# Reshaping a nanobody against a bivalve death domain protein

The target is a death domain-containing protein from Pteriomorphia, possibly just one domain of it. The site is a mostly helical surface, with loops, that mixes hydrophobic and polar side chains.

Target: MGKKSPQKLDKAQNSASQQSSSTSALKKEAAVLKDTSLAVLSRELGALDKHSGLMLGMYLNVPNTTIVNIANAASDDGYSDVSDRTRIDTTQKILLTWKDSWKDMRPKIKEREKVKELARAVTEMGKSEMASVITEKHGENAELTADAFTGLTS

Starting nanobody: QVQLQESGGGLVQAGGSLRLSCTVSGRTDDNAIFGWFRQAAGKGREFVAAMLGTGKPLYHTDSVKGRFTISKDSAKNTMYLQMNSLKPEDTAVYYCAHFPDVPWNPPGEPNVNWGQGTQVTVSS

Modelled complex:
Amino acid sequence: MGKKSPQKLDKAQNSASQQSSSTSALKKEAAVLKDTSLAVLSRELGALDKHSGLMLGMYLNVPNTTIVNIANAASDDGYSDVSDRTRIDTTQKILLTWKDSWKDMRPKIKEREKVKELARAVTEMGKSEMASVITEKHGENAELTADAFTGLTS
Amino acid sequence: QVQLQESGGGLVQAGGSLRLSCTVSGRTDDNAIFGWFRQAAGKGREFVAAMLGTGKPLYHTDSVKGRFTISKDSAKNTMYLQMNSLKPEDTAVYYCAHFPDVPWNPPGEPNVNWGQGTQVTVSS
């Protein structure tokens, strides 16, 4: 291998600087945005009421048709009376759609900006304490866990 | 640019009714979401109810279930909030809001247009 050709191919292209923090920061998914973290957030929001998950989608600028289609697919009669499981699943689909929407954005958005967007939307829908949990866990490079939200959703 | 104007607020005794109106001007589409929010003194803005630009109701907060109804008169381009069985805790400035249907998920603040608000005061 080495310094020459594929090294020069795979390594020679200044590989050393690529594994540096700047490259990692741009590509590393924030722990609070991992699917497992968003599943926790979805359970916490779904436990609150029937509308908070859908509202979060609106405050995150998820297309309204997407929100409505997800909600309609989950319920035979719209929004009149849905189970906790349905609210959680709907919220999770909305959050995963939101996260997936960044894949095609140009220029690429840094993970910290996505976290700021999520925290701002949660704050604007009136859940400032939950937004603080998101921000705190992000600063710790930690995933969201159910115990971090204890006492905020009841 | 969509512009929203609320009206119909006022003072009412507990148990009474009011109908709020939100007149919409400017171009909107059927996939927009229109909503009512309220803000009591010293509190944050609270969601009340929402509907599609077609007039189809979507959802409402639990505290107003069975008492408030959102609707639209498409000929007048006006959204309504019928408020029945009013309670002192319903006292707030009520805002109508417009969430356009954005095909992209841009970074930044929510795409929402607010009206100026109308005061509802419910006395015991």
């Amino acid at each position: 291998m080495g310094k020459k050709s594929p090294q020069k191919l795979d390594k020679a292209q200044n590989s050393a600087s690529q594994q540096s923090s700047s490259t990692s920061a741009l590509k590393k998914e924030a722990a609070v945005l991992k699917d497992t973290s968003l599943a926790v957030l979805s359970r916490e929001l779904g436990a609150l009421d029937k509308h908070s998950g859908l509202m979060l989608g609106m405050y995150l600028n998820v297309p309204n048709t997407t929100i409505v289609n997800i909600a309609n697919a989950a319920s035979d009669d719209g929004y009149s009376d849905v189970s906790d499981r349905t609210r959680i699943d709907t919220t999770q689909k909305i959050l995963l759609t939101w996260k997936d929407s960044w894949k095609d954005m140009r220029p690429k958005i840094k993970e910290r900006e996505k976290v700021k967007e999520l925290a701002r939307a949660v704050t604007e829908m009136g859940k400032s304490e939950m937004a603080s949990v998101i921000t705190e866990k992000h600063g710790e490079n930690a995933e969201l866990t159910a115990d971090a939200f204890t006492g905020l959703t009841s | 640019q969509v512009q929203l104007q609320e009206s119909g607020g006022g003072l009412v005794q507990a148990g009474g009714s009011l109908r709020l109106s939100c007149t919409v001007s400017g171009r909107t589409d059927d996939n927009a979401i229109f909503g009512w929010f309220r803000q009591a003194a010293g509190k944050g803005r609270e969601f009340v109810a929402a509907m599609l630009g077609t007039g189809k109701p979507l959802y409402h907060t639990d505290s107003v279930k069975g008492r408030f109804t959102i609707s639209k008169d498409s000929a007048k381009n006006t959204m309504y909030l019928q408020m029945n069985s009013l309670k002192p805790e319903d006292t707030a400035v009520y805002y109508c809001a417009h969430f356009p249907d954005v095909p992209w998920n841009p970074p930044g603040e929510p795409n929402v247009n607010w009206g100026q608000g109308t005061q509802v005061t419910v006395s015991s």

Numbering is sequential along each chain, not by an antibody scheme. Mutated residues belong to the binder, and the partners named for them belong to the target. All structures, and all verdicts on binding, come from computation rather than experiment.

## Variant 1

L58->I changes a CDR2 contact with V68. In CDR3, F99->Q replaces a ring lying against M58 and Y59, and P110->L alters another contact with Y59. The variant ranks far lower than the start. No reliable pose emerges, so disruption around the target's Y59 is only a guess.

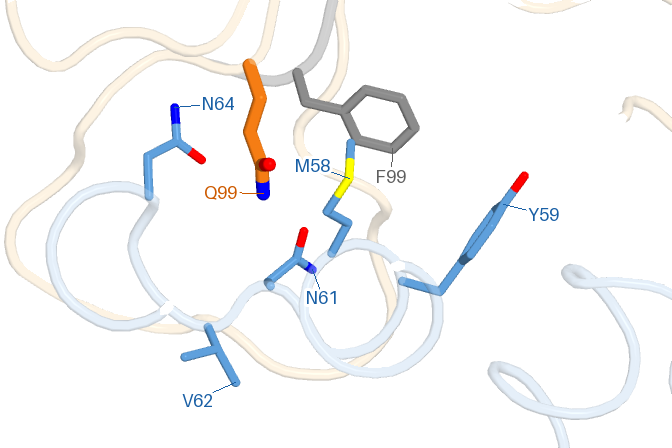
F99->Q near target M58, Y59 and N64, with the old side chain gray, the new one orange and target residues blue. Each close-up shows one of several predicted models, with close polar atoms joined by dashes; the text follows the consensus of the predictions, so the two can differ.

## Variant 2

A32->Y enlarges a CDR1 residue grazing N64, P106->Q replaces one brushing N61, M105 and E117, and P110->Y changes the proline against Y59. Together they are expected to hurt badly. The pose is again uncertain; losing two prolines may loosen CDR3.

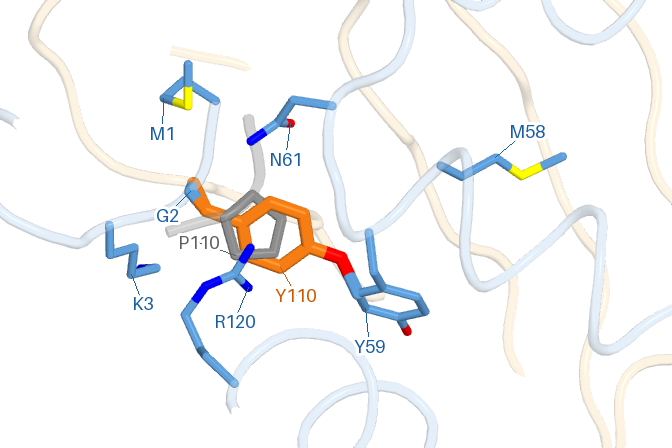
P110->Y with target M58, Y59, N61 and R120.

## Variant 3

K56->R and W104->R change residues that just reach N72 and N61, respectively. G108->R adds a side chain where the backbone hydrogen-bonds to E117 and R120. This ranks higher and becomes the working design.

Binder R108 keeps the R120 bond and rests against I109, a plausible source of the gain. Binder R56 still only grazes N72, and R104 has no stable partner.

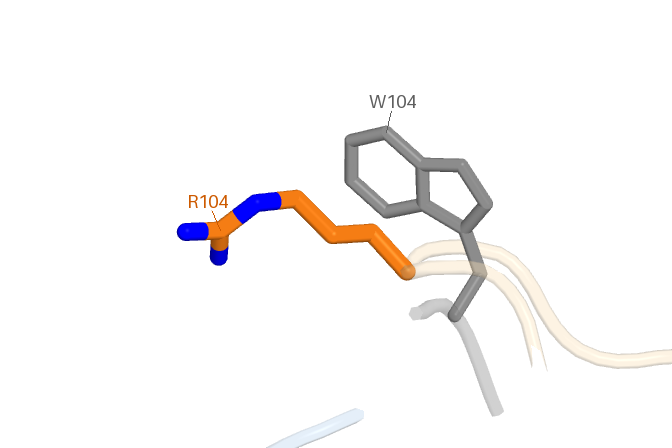
W104->R, with no target residue close enough to draw.

## Variant 4

I33->F enlarges CDR1's contact with M58 and N64. N105->I, R108->L and E109->W replace residues against M105, I109 and R120, respectively. The set is expected to hurt.

Binder F33 also reaches I67 and V68, and L108 moves onto W102 and M105. But positions 108 and 109 lose backbone bonds to R120 and N61, which the new hydrophobic contacts may not repay.

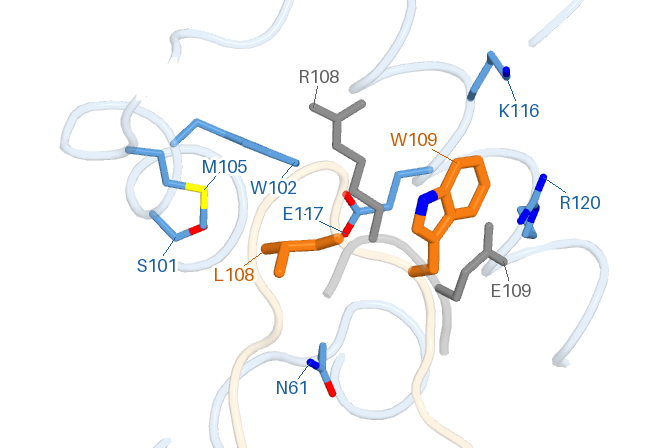
R108->L and E109->W with target N61, W102, M105 and R120.

## Variant 5

F99->V shrinks the ring on M58 and Y59, N105->D charges a residue touching M105, and P110->V replaces a contact with Y59, R120 and E124. The result ranks lower.

Both new valines miss the target's Y59, and binder R108 loses I109 and R120. CDR3 seems less well seated.

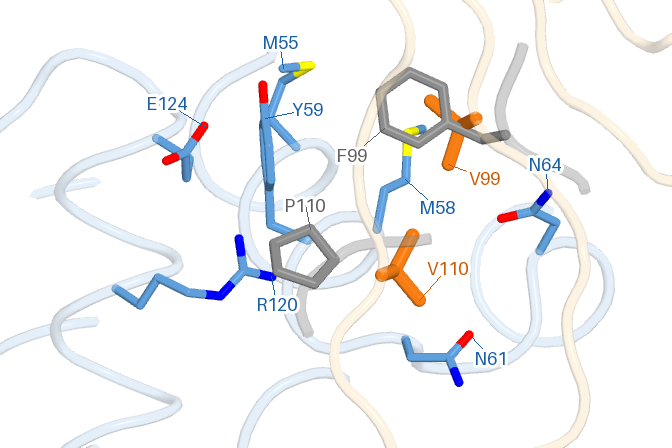
P110->V and F99->V with target M58, Y59, N61 and R120.

## Variant 6

Y59->V trims a CDR2 ring lying against H51 and L54. V102->I changes a residue with no lasting contact, and R108->D reverses the charge beside I109. The combination is expected to help and is carried forward.

Binder V59 keeps both partners and adds K50 and Y79, perhaps because a smaller side chain lets CDR2 settle closer. Binder D108 retains only the backbone bond to R120, and I102 remains unengaged.

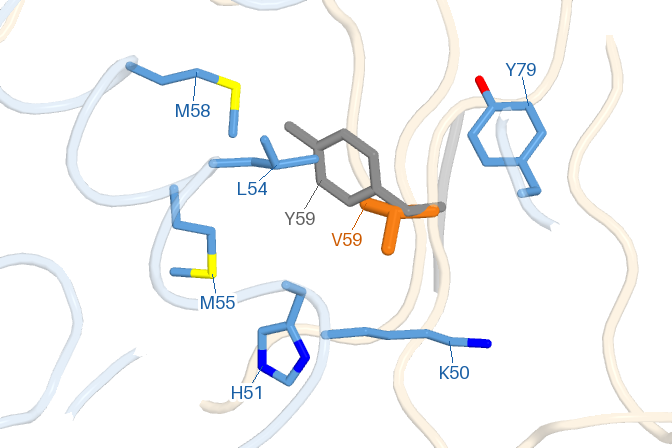
Binder Y59->V among target K50, H51, L54 and Y79.

## Variant 7

N31->F replaces a CDR1 residue against T65, L58->G removes a side chain skimming L54, G78 and Y79, and V59->I enlarges the contact with K50, H51, L54 and Y79. This ranks far lower.

Binder I59 loses L54, G58 has no partner, and L52 leaves V68, while F31 keeps the old contacts. CDR2 may have lost its fit.

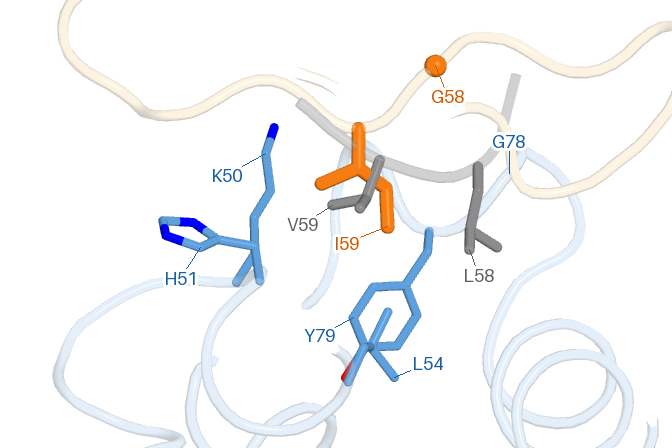
V59->I and L58->G near target K50, H51, L54 and Y79.

## Variant 8

V59->I returns at the K50–Y79 patch, with N31->G, removing the side chain on T65, and A50->D, at a position without steady contact. These are expected to hurt.

Binder I59 keeps all its partners, but G31 loses T65, and D50 brings a charge near M55 and M58, probably a poor setting for it. Binder K65 also trades its salt bridge with D81 for proximity to the like-charged K50.

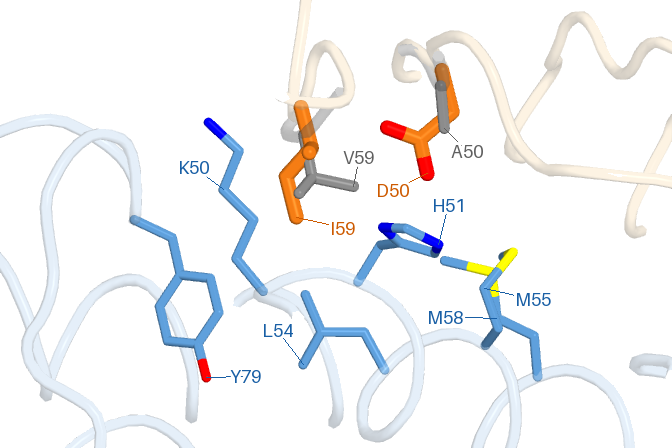
V59->I and A50->D with target K50, H51, L54, M55 and M58.

## Variant 9

R104->G removes an arginine that by now bonds to L60 and S101, touches W102 and pairs with E117. P106->Y replaces a light contact with M105, and N111->L changes a residue whose backbone bonds to N61. The variant ranks much lower.

Position 104 loses every partner and the N61 bond from 111 disappears. A new hydrogen bond from binder Y106 to R120 apparently cannot compensate.

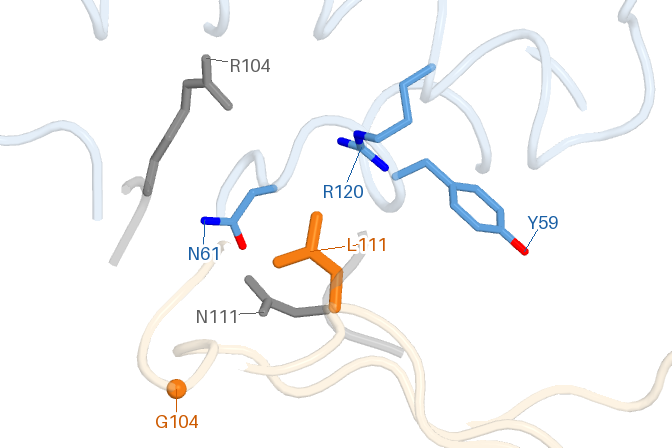
R104->G and N111->L near target Y59, N61 and R120, with the old binder laid onto the new pose.

## Variant 10

P57->D changes a residue without steady contact, F99->Y adds a hydroxyl beside M58 and Y59, and D101->S shortens a side chain bonded to the N64 backbone. They rank lower together.

Binder Y99 gains a hydrogen bond to Y59, but S101 loses the N64 bond, and R104 lets go of L60, S101 and W102 on the target. The aspartate may help organize the loop.

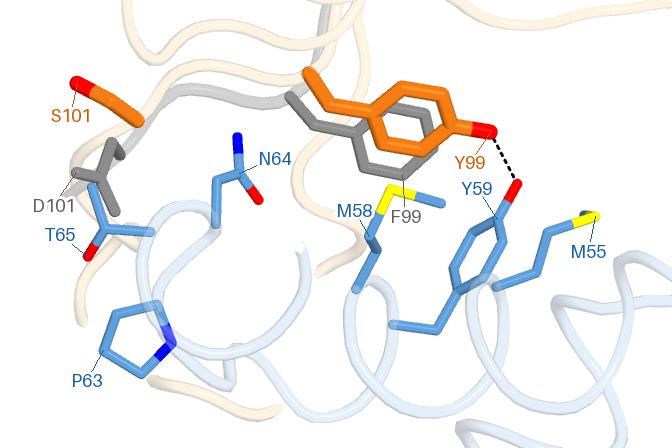
F99->Y and D101->S with target M58, Y59, P63 and N64.

## Variant 11

D101->S again alters the N64 contact, now with L52->W, against V68, and R56->Q, at the edge of N72. This is expected to hurt considerably.

Binder W52 stays on V68, while Q56 loses touch. The losses at binder 101 and 104 recur, supporting a structural role for the aspartate, though they do not explain the steeper drop.

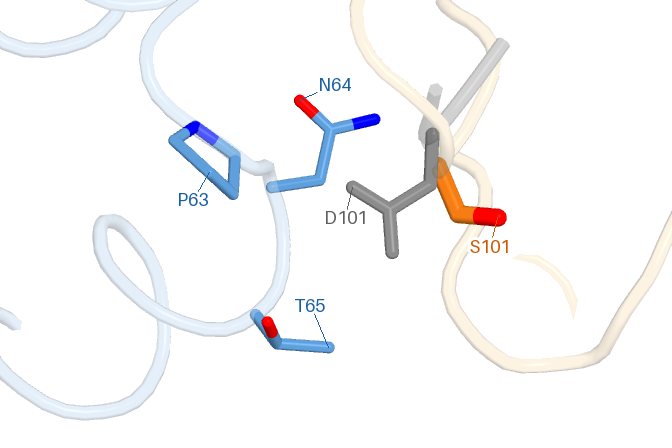
D101->S beside target P63, N64 and T65.

## Variant 12

F99->S removes the ring on M58 and Y59, P100->H replaces a proline grazing N64, and E109->Y changes a residue backbone-bonded to N61. The design ranks lower.

The pose shifts: binder S99 misses Y59, Y109 loses N61, and framework F47 leaves M55. Serine is probably too small to fill the ring's place.

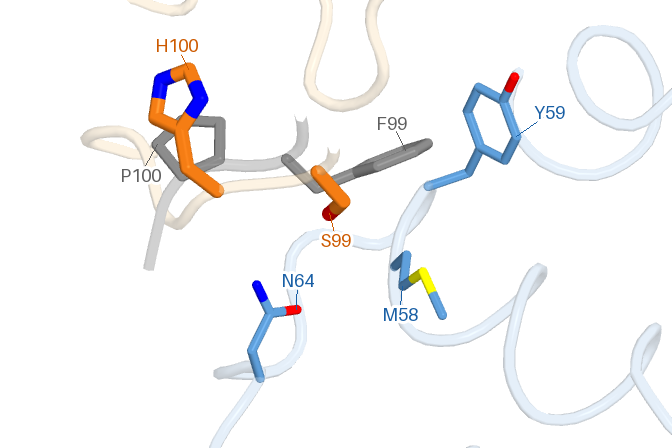
F99->S and P100->H with target M58, Y59 and N64.

## Variant 13

I102->V and N105->P change residues lacking stable partners. R104->W gives up the arginine's contacts with L60, S101, W102 and E117, and D108->R reverses the charge where the backbone bonds to R120. This ranks higher and is the new working design.

Binder W104 lies against P63, T97, D100 and S101 and hydrogen-bonds to the target's D104. Binder V102 reaches P63, P105 meets D104 and M105, and R108 touches I109 and pairs with E113. The starting tryptophan made almost no contact, so the new proline may help position it.

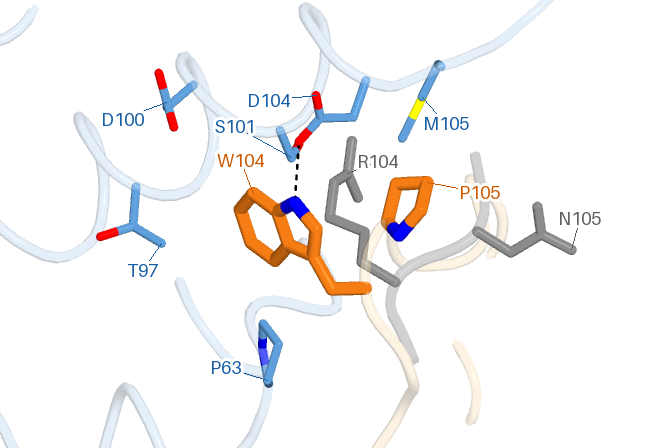
R104->W and N105->P with target P63, T97, D100, S101, D104 and M105, the old binder laid onto the new pose.

## Variant 14

L58->I changes a residue skimming L54, A71 and Y79, V59->S makes the contact with K50, H51 and L54 polar, and R108->Y replaces the partner of I109 and E113. The set is expected to hurt badly.

Binder I58 stays peripheral, S59 hardly reaches its patch, and Y108 keeps I109 without the salt bridge. Either loss could matter.

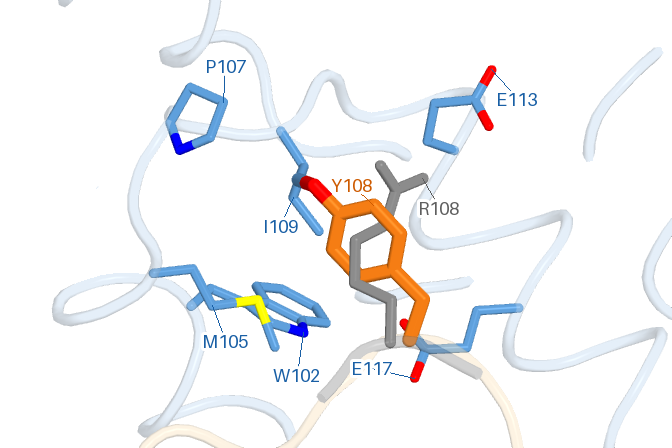
R108->Y near target M105, I109, E113 and E117.

## Variant 15

I33->Y enlarges the contact with M58 and N64, L58->M changes the residue skimming L54, and P100->N replaces a proline backbone-bonded to N64. The variant ranks far lower. There is no trustworthy pose, though crowding near the target's N64 is conceivable.

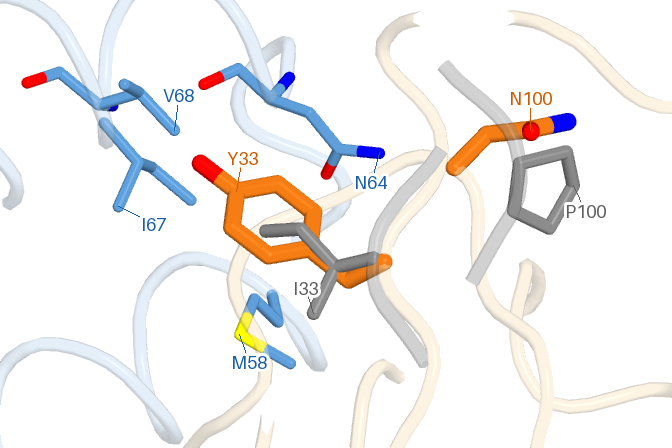
I33->Y and P100->N near target M58, N64, I67 and V68, with the variant laid onto the earlier design's pose.

## Variant 16

L58->W and V59->L enlarge neighbors facing L54, while P106->H replaces a contact with N61, S101 and M105. The ranking is essentially unchanged, and the working design stays.

Binder W58 engages L54, M58, I67 and V68, and L59 trades K50 for Y79, but H106 only brushes M105. Gains in CDR2 may offset losses in CDR3.

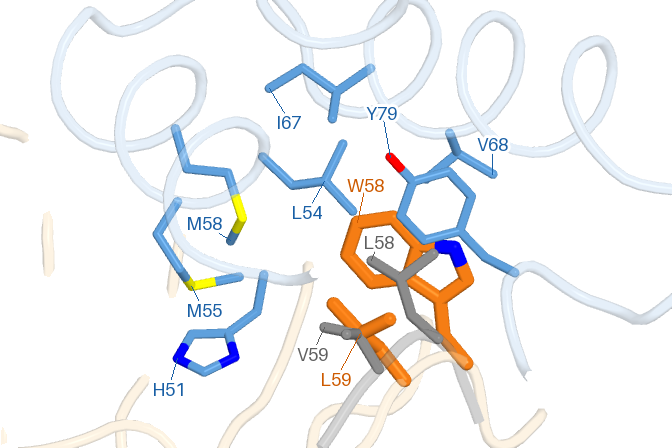
V59->L and L58->W with target H51, L54, M58, I67, V68 and Y79.

## Variant 17

F99->V removes the ring on M58 and Y59, W104->R the ring against P63, T97, D100 and S101, and P106->M the proline on N61, S101 and M105. This ranks much lower.

Binder V99 keeps only its N64 backbone bond, and R104 and M106 make glancing contacts. Arginine at 104 served earlier designs, so its value seems to depend on the surrounding loop.

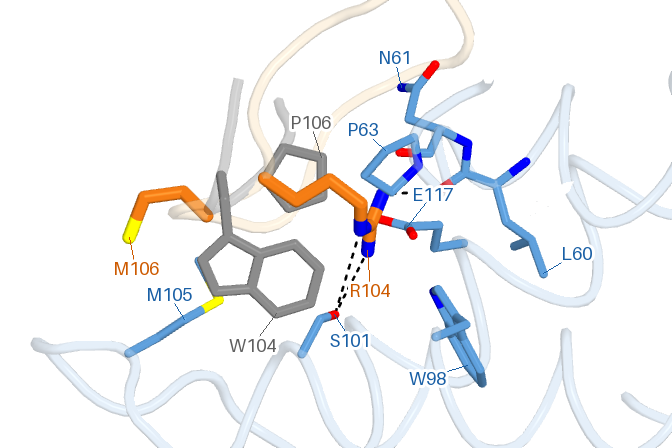
W104->R and P106->M near target N61, P63, S101 and M105, with the old binder laid onto the new pose.

## Variant 18

L52->I changes the contact with V68, R56->Q a side chain now hydrogen-bonded to N72, and E109->W a residue backbone-bonded to N61. The variant ranks about level and is not kept. All three interactions survive, suggesting some tolerance at these positions.

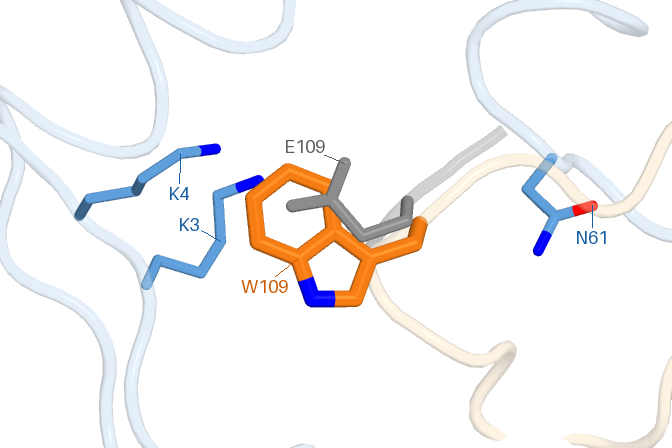
E109->W with target K3, K4 and N61.

## What the target wants

The best design is variant 13, which ranks far higher than the start and has a confidently predicted interface. Its net changes are K56->R, Y59->V, N105->P and G108->R.

Final nanobody: QVQLQESGGGLVQAGGSLRLSCTVSGRTDDNAIFGWFRQAAGKGREFVAAMLGTGRPLVHTDSVKGRFTISKDSAKNTMYLQMNSLKPEDTAVYYCAHFPDVPWPPPREPNVNWGQGTQVTVSS

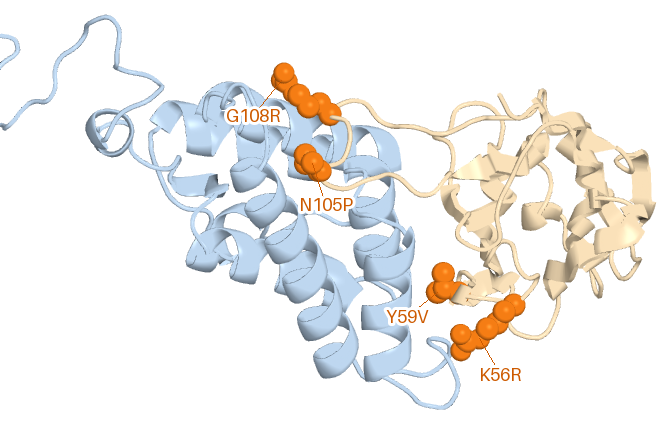
The final complex, target pale blue and binder pale orange, with side chains that differ from the start as orange spheres.

No mutation was tested alone, so these preferences are inferred. The predictions favor hydrophobic cover for the target's H51, L54, M55, M58 and Y59, supplied by binder I33, F37, F47, F99 and a compact aliphatic residue at 59. Valine is the choice there, though leucine appears in a neutral variant and isoleucine only in lower-ranked ones. Around this patch, binder H60 and D62 pair with K50, and K65 with D81.

They also favor hydrogen bonds to the target's N61 and N64, mostly from the binder's backbone but also from the D101 side chain. Farther along CDR3, they prefer binder W104 against P63 and S101, proline at 105, and an arginine at 108 that reaches I109 and E113.

Avoid replacing binder F99, D101 or P110, putting aromatics at 33, or placing polar residues at 50 and 59: every variant that does so ranks lower. Extra bulk that costs existing hydrogen bonds is not expected to help.